# Minibinder replacements against protein phosphatase 1 regulatory subunit 7

Target, protein phosphatase 1 regulatory subunit 7: MADAQSGEGAQNNPDSDSGASDQEEQRMLPGGGAQPANTRVHSYADDAEERIRTLPADAYDVDLNHCGIEALPDVGLDRLTQVETLCLRWNSIKKIESLDQLTSLEELELYDNQIKQIENLSTLVNMRILDISFNMLRKIENLEALTKLQKLFLIQNKITQIENLGHFKSLTMLELGANRIRVIENLDGLENLEQLYLGKNKITKLQNLDKLSKLTVLSIQSNRITKLEGLTGLANLKQLYISHNGIQKLEGLENNLQLDTLDVANNSIQKIENVSHLVHLEEFWCNHNQISDWKDLEQLSGAKQLATVYLEGNPIQAKDTNYRRKVKLALPCLQQIDATLCGQ

Starting minibinder: MSKKSLEELKEEQKEELKEEVPEEYEPLLEEIFGKYGFTIARLIRSVDEGKPKEEVLERLETLAHFILHEVDPSDIRIAKEILEEFLKEFKESQ

All structures and binding outcomes here are computed predictions, not measurements.

## 1. E7Y/E20D

Binder E7, in helix 1, only grazes target L341, and binder E20 has no consistent partner. Predicted binding is essentially unchanged, so the starting design remains the reference. The pose shifts, but Y7 still only brushes L341, probably too far toward the edge to bury its ring.

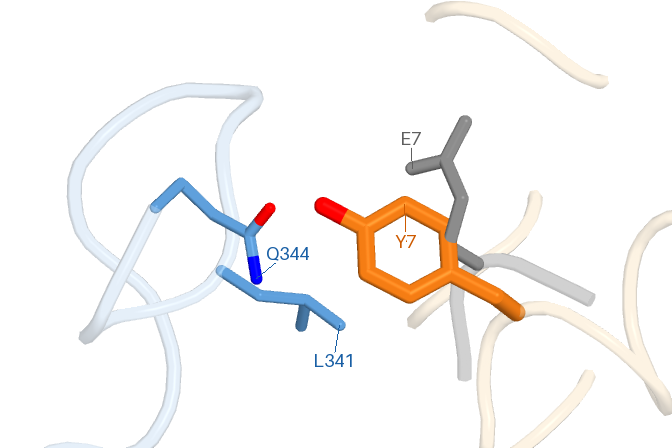
E7Y, with the old side chain in gray, the new one in orange, and target L341 and Q344 in blue. Each close-up shows one of several predicted models, with close polar atoms joined by dashes; only those that persist from model to model count as bonds in the text.

## 2. E58N/T62L/H65D

In binder helix 3, E58 has no lasting contact and T62 rests on target V217. Binder H65 lies against target F153, M173, E175 and Y197, hydrogen bonding to E175. The candidate comes out far behind in the prediction and has no reliable pose. Repulsion between the new aspartate and target E175 is a plausible cause, though the replacements are not tested separately.

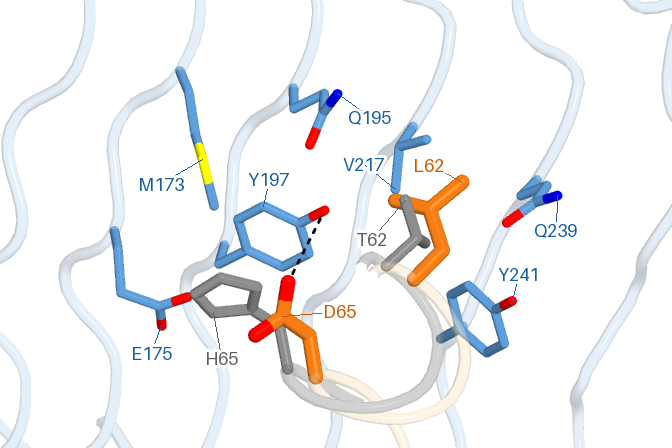
H65D and T62L with target M173, E175, Y197 and V217.

## 3. R42A/F66Y/E85V

Binder R42 forms a salt bridge with target E283 and hydrogen bonds to T308 and Q336. Binder F66 meets target Y241 and W285 and has a backbone hydrogen bond with Q221, while binder E85 is unengaged. By the model, this candidate is much less likely to bind, and its placement is uncertain. Alanine cannot supply arginine's polar interactions, and the added tyrosine hydroxyl may also fit poorly.

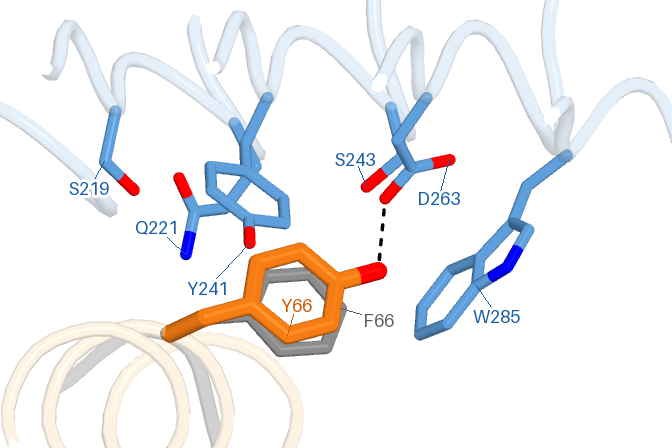
F66Y with target Q221, Y241, D263 and W285.

## 4. R59L/I76V/E81D

Binder R59 pairs with target D260 and leans on Q239. In helix 4, binder I76 contacts target F134 and K200, and binder E81 skims target W90. The combination badly underperforms in silico, giving no trustworthy pose. Removing a salt bridge and trimming a hydrophobic side chain could both contribute.

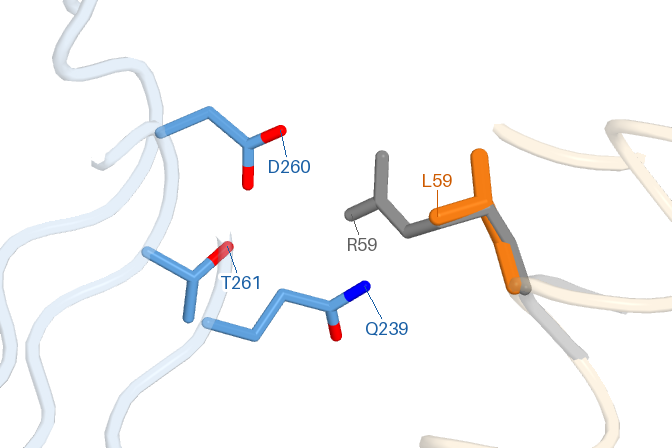
R59L, overlaid on the reference pose, with target Q239, D260 and T261.

## 5. K80Y

Binder K80 rests on target Y111, with its positive charge close to that of target R89. The replacement is predicted to strengthen binding and becomes the reference.

Y80 keeps the Y111 contact, adds target F134 and I155, and hydrogen bonds to target D131. Tyrosine probably suits this spot because it removes a repulsion, covers hydrophobic surface and offers a hydroxyl to a nearby acid. Elsewhere, binder E61 gains a salt bridge with target K151, binder T62 reaches target Y241, and binder E70 hydrogen bonds to target H244.

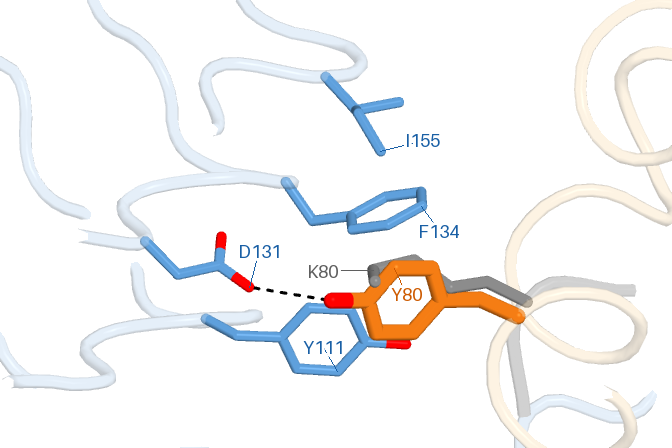
K80Y with target Y111, D131, F134 and I155.

## 6. G34I/R42N/I76W

Binder G34 just reaches target A339, binder R42 holds target E283, T308 and Q336, and binder I76 sits on target F134 and K200. The prediction puts this candidate far behind the reference.

In a shifted pose, W76 adds target Q156 and A178, but neither I34 nor N42 finds a steady partner. Binder F38 leaves target Q336, and binder F66 loses its backbone bond with target Q221. Losing the arginine's network may outweigh anything the larger ring offers.

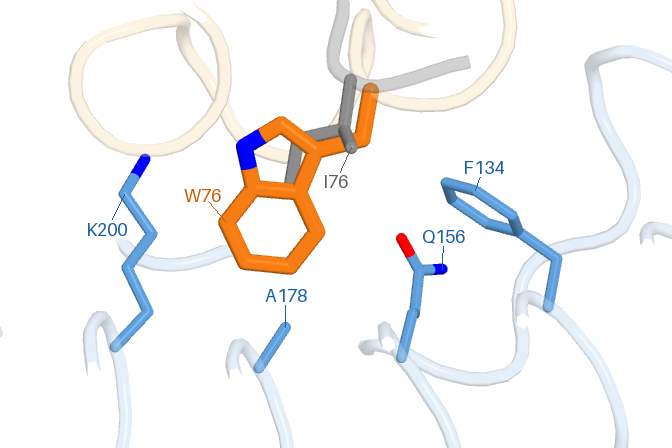
I76W with target F134, Q156, A178 and K200.

## 7. E7D

Binder E7 makes only glancing contact with target L341. The candidate comes out level in the prediction, and the reference stays. Although the pose moves, D7 merely skims target L341 and Q344. Together with the tyrosine result, this suggests that position 7 contributes little.

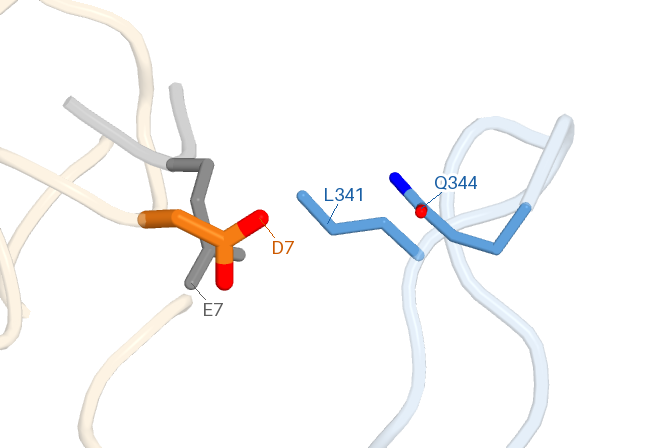
E7D with target L341 and Q344.

## 8. R59H/H69L/E81L

Binder R59 pairs with target D260, and binder E81 now hydrogen bonds to target W90. Binder H69 nestles against target G177, G199 and Q221, with a hydrogen bond to E175 and a backbone bond with K200. These replacements are predicted to weaken binding and are dropped.

The pose shifts, and H59 bonds to target Q239 instead of D260. L69 touches only target G199 and K200, while L81 meets W90 without a hydrogen bond. Binder E61 also loses its salt bridge with target K151. The cost likely reflects several lost polar interactions.

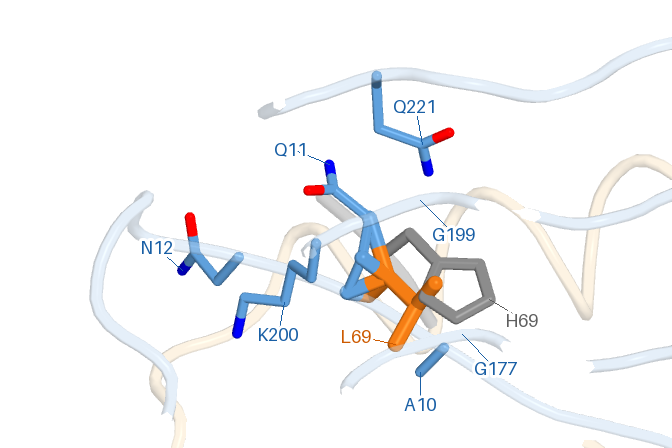
H69L with target G177, G199, K200 and Q221.

## 9. Y25Q/R42H/H69S

Binder Y25 grazes target W90, while binder R42 and H69 anchor the polar contacts around target E283 and E175, respectively. The model finds the candidate far less likely to bind and cannot place it with confidence. Both anchors become shorter and position 42 largely loses its charge, so neither may engage its acidic partner.

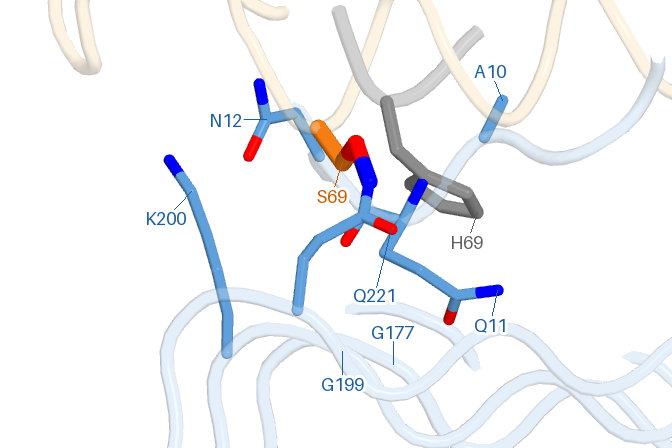
H69S with target G177, G199, K200 and Q221.

## 10. K35L/R59Q

Binder K35 has a backbone hydrogen bond with target Y310, and binder R59 a salt bridge with target D260. The pair underperforms by a wide margin in silico, with no dependable pose. Since a backbone bond need not depend on the side chain, the lost charge at 59 is the more obvious suspect, but K35L cannot be excluded.

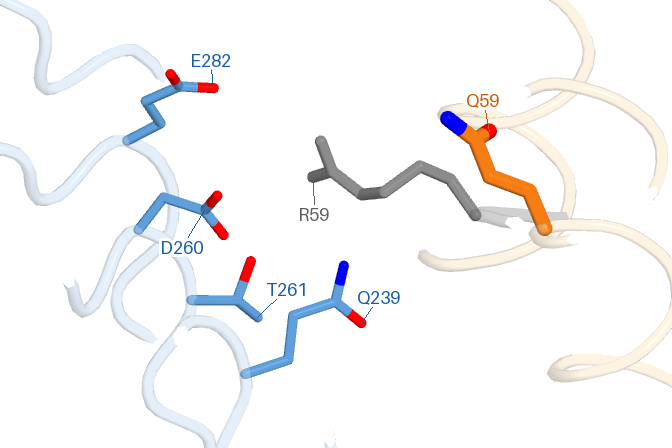
R59Q with target Q239, D260 and E282.

## 11. Y36W/T39I/E84Q

Binder Y36 and E84 have no steady partners in the reference, and binder T39 lightly touches target E283 and W285. This candidate comes out ahead in the prediction, and all three replacements carry forward.

I39 now presses against target W285, W36 just reaches target Y310, and Q84 stays unengaged. Binder E70 gains a hydrogen bond to target Q221, while binder F38 leaves target Q336. Isoleucine plausibly complements the tryptophan ring better than polar threonine does, although its share of the gain is unknown.

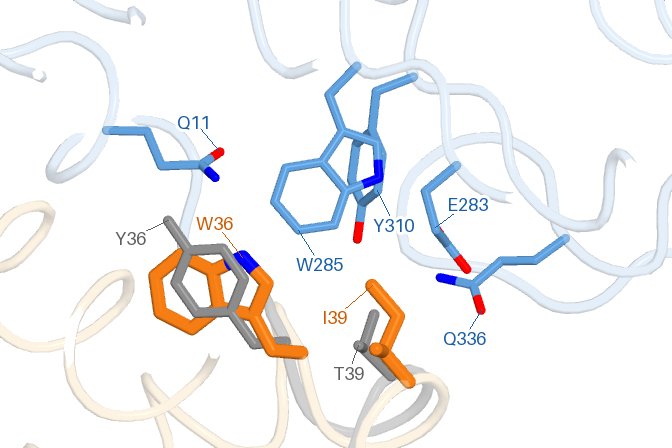
T39I and Y36W with target E283, W285 and Y310.

## 12. K35R/F66W/H69F

Binder K35 has its backbone bond with target Y310, binder F66 lies on target Q221, Y241 and W285, and binder H69 bonds to target E175 and K200. The candidate is less likely to bind, by the model, and is set aside.

R35 keeps the backbone bond, W66 adds a hydrogen bond to target D263, and F69 spreads over the target loops without bonding to E175. The pose shifts, separating binder L68 from target I155 and breaking the backbone bond between binder V71 and target K200. Extra bulk apparently fails to make up for the lost hydrogen bonds.

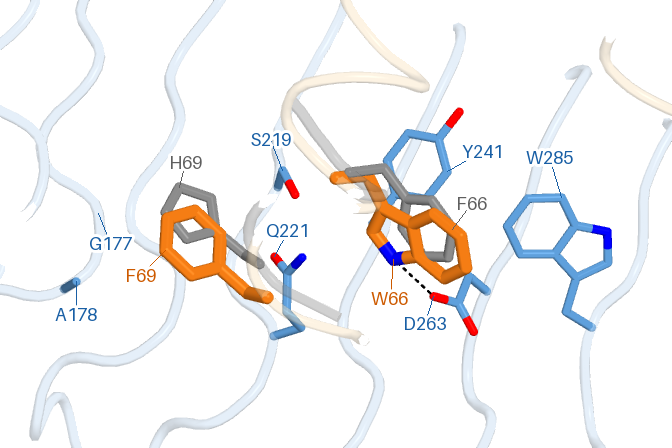
H69F and F66W with target G177, A178, Y241, D263 and W285.

## 13. E31L/F38R/Y80H

Binder E31 has no regular contact, and binder F38 rests on target L341. Binder Y80 covers target Y111, F134 and I155 and bonds to D131. The set is predicted to weaken binding sharply, and no convincing pose emerges. Arginine would put a charge against a hydrophobic leucine, and histidine may lack tyrosine's reach toward D131.

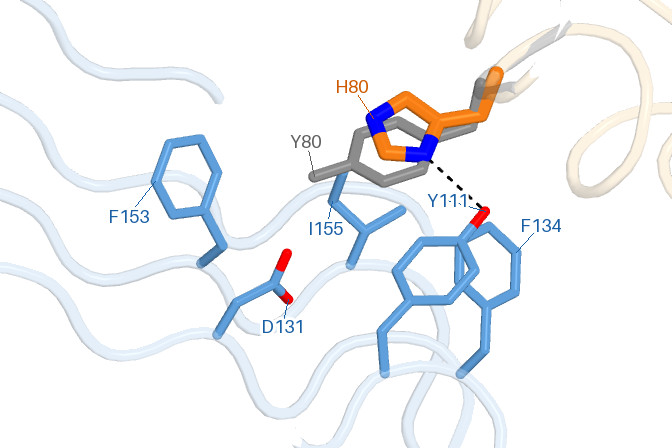
Y80H with target Y111, D131, F134 and I155.

## 14. H69T

Binder H69 lies against target G177 and G199, hydrogen bonds to E175 and has a backbone bond with K200. This single replacement falls far behind in the prediction.

T69 bonds to target Q221, but the E175 and K200 bonds disappear. As the pose shifts, binder L68 leaves target I155, and binder E70 loses its bonds to target Q221 and H244. Histidine itself matters here, probably because its flat ring fits against the glycines while reaching E175.

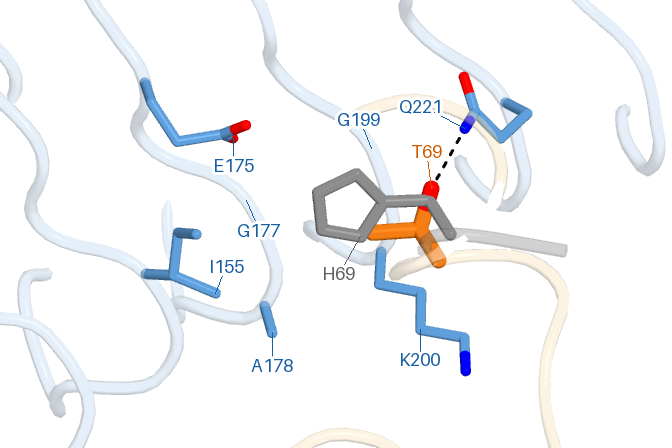
H69T with target E175, G177, G199, K200 and Q221.

## 15. H69N/E70Q

Binder H69 bonds to target E175 and K200. Its neighbor E70 hydrogen bonds to target Q221, S243 and H244, but sits near the like charge of D263. In silico, the candidate greatly underperforms the reference.

In the altered pose, N69 keeps the K200 backbone bond but misses E175, Q70 bonds only to S243, and binder F66 loses its backbone bond with target Q221. As with threonine, polarity alone seems insufficient at 69, though E70Q may add to the loss.

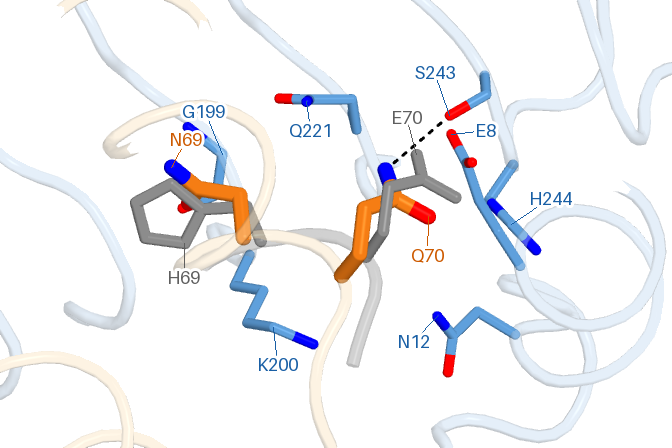
H69N and E70Q with target G199, K200, Q221, S243 and H244.

## 16. T62P/E70D

Binder T62 contacts target V217, Q239 and Y241, while binder E70 bonds to target Q221, S243 and H244 near the acidic D263. The candidate outperforms the reference in silico and takes its place.

P62 retains V217 and Q239, whereas D70 gives up the hydrogen bonds and only brushes the target. The pose shifts, settling binder W36 onto target W285 and Y310 and giving binder E58 a backbone bond with target Q239. The shorter acid may ease repulsion from D263, and proline, usually disruptive in a helix, may adjust how helix 3 sits. Neither effect is isolated.

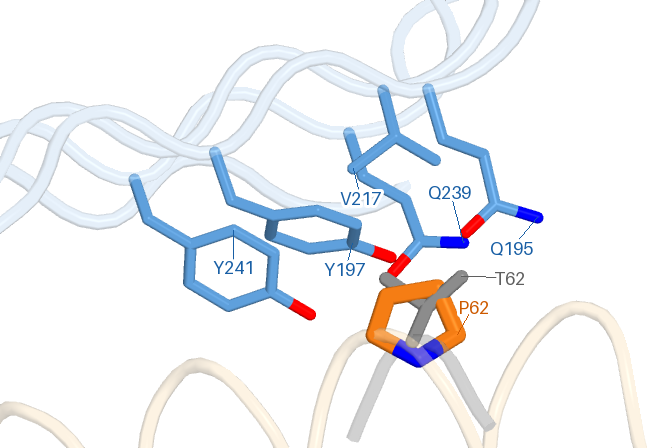
T62P with target V217, Q239 and Y241.

## 17. H65Q/L68I/P73D

Binder H65 contacts target F153, M173 and Y197 and bonds to E175. Binder L68 rests on target I155, and binder P73 grazes target K200. The model shows no appreciable change, so the reference stands.

Q65 preserves the E175 bond but loses F153, I68 has no steady partner, and D73 forms a salt bridge with K200. Binder I39 also gains target E283, while binder H69 loses target G199. The gains and losses may roughly cancel.

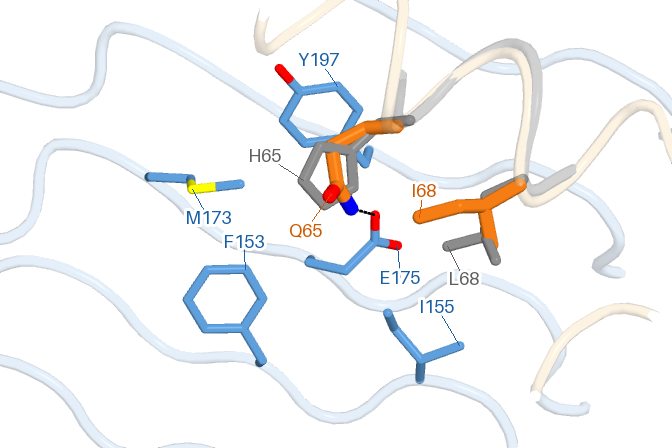
H65Q and L68I with target F153, I155, M173, E175 and Y197.

## Final design and what the target favors

The best design is candidate 16, which carries Y36W/T39I/T62P/E70D/K80Y/E84Q and comes out far ahead of the start in the prediction.

Final sequence: MSKKSLEELKEEQKEELKEEVPEEYEPLLEEIFGKWGFIIARLIRSVDEGKPKEEVLERLEPLAHFILHDVDPSDIRIAYEILQEFLKEFKESQ

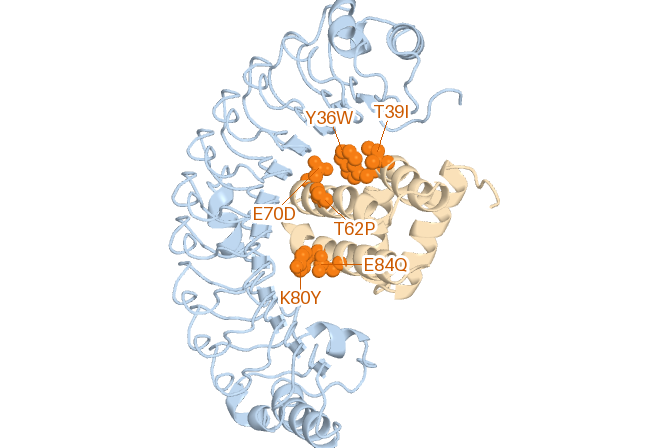
The final complex, with the target in pale blue, the binder in pale orange and side chains that differ from the start as orange spheres.

The predictions favor a binder that gives the target's acidic residues polar partners and covers the aromatic surfaces nearby. Single replacements provide the clearest evidence. Binder position 69 favors histidine, which bonds to target E175 beside two loop glycines, and every candidate that replaces it falls behind. Binder position 80 favors tyrosine over lysine, with its ring on target Y111, F134 and I155 and a hydrogen bond to D131.

Combined replacements give less certain guidance. They favor keeping binder R42 opposite target E283, binder R59 opposite target D260 and E282, and hydrophobic binder F38, F66 and I76. Binder position 65 appears to need a hydrogen bond donor for target E175, such as histidine or glutamine. Hydrophobic binder W36 and I39 seem to suit target W285 and Y310, while binder P62 and D70 are supported only as a pair.

The predictions argue against removing the arginine anchors, placing like charges together, or trading polar anchors for extra bulk, and they show little to gain at peripheral binder position 7.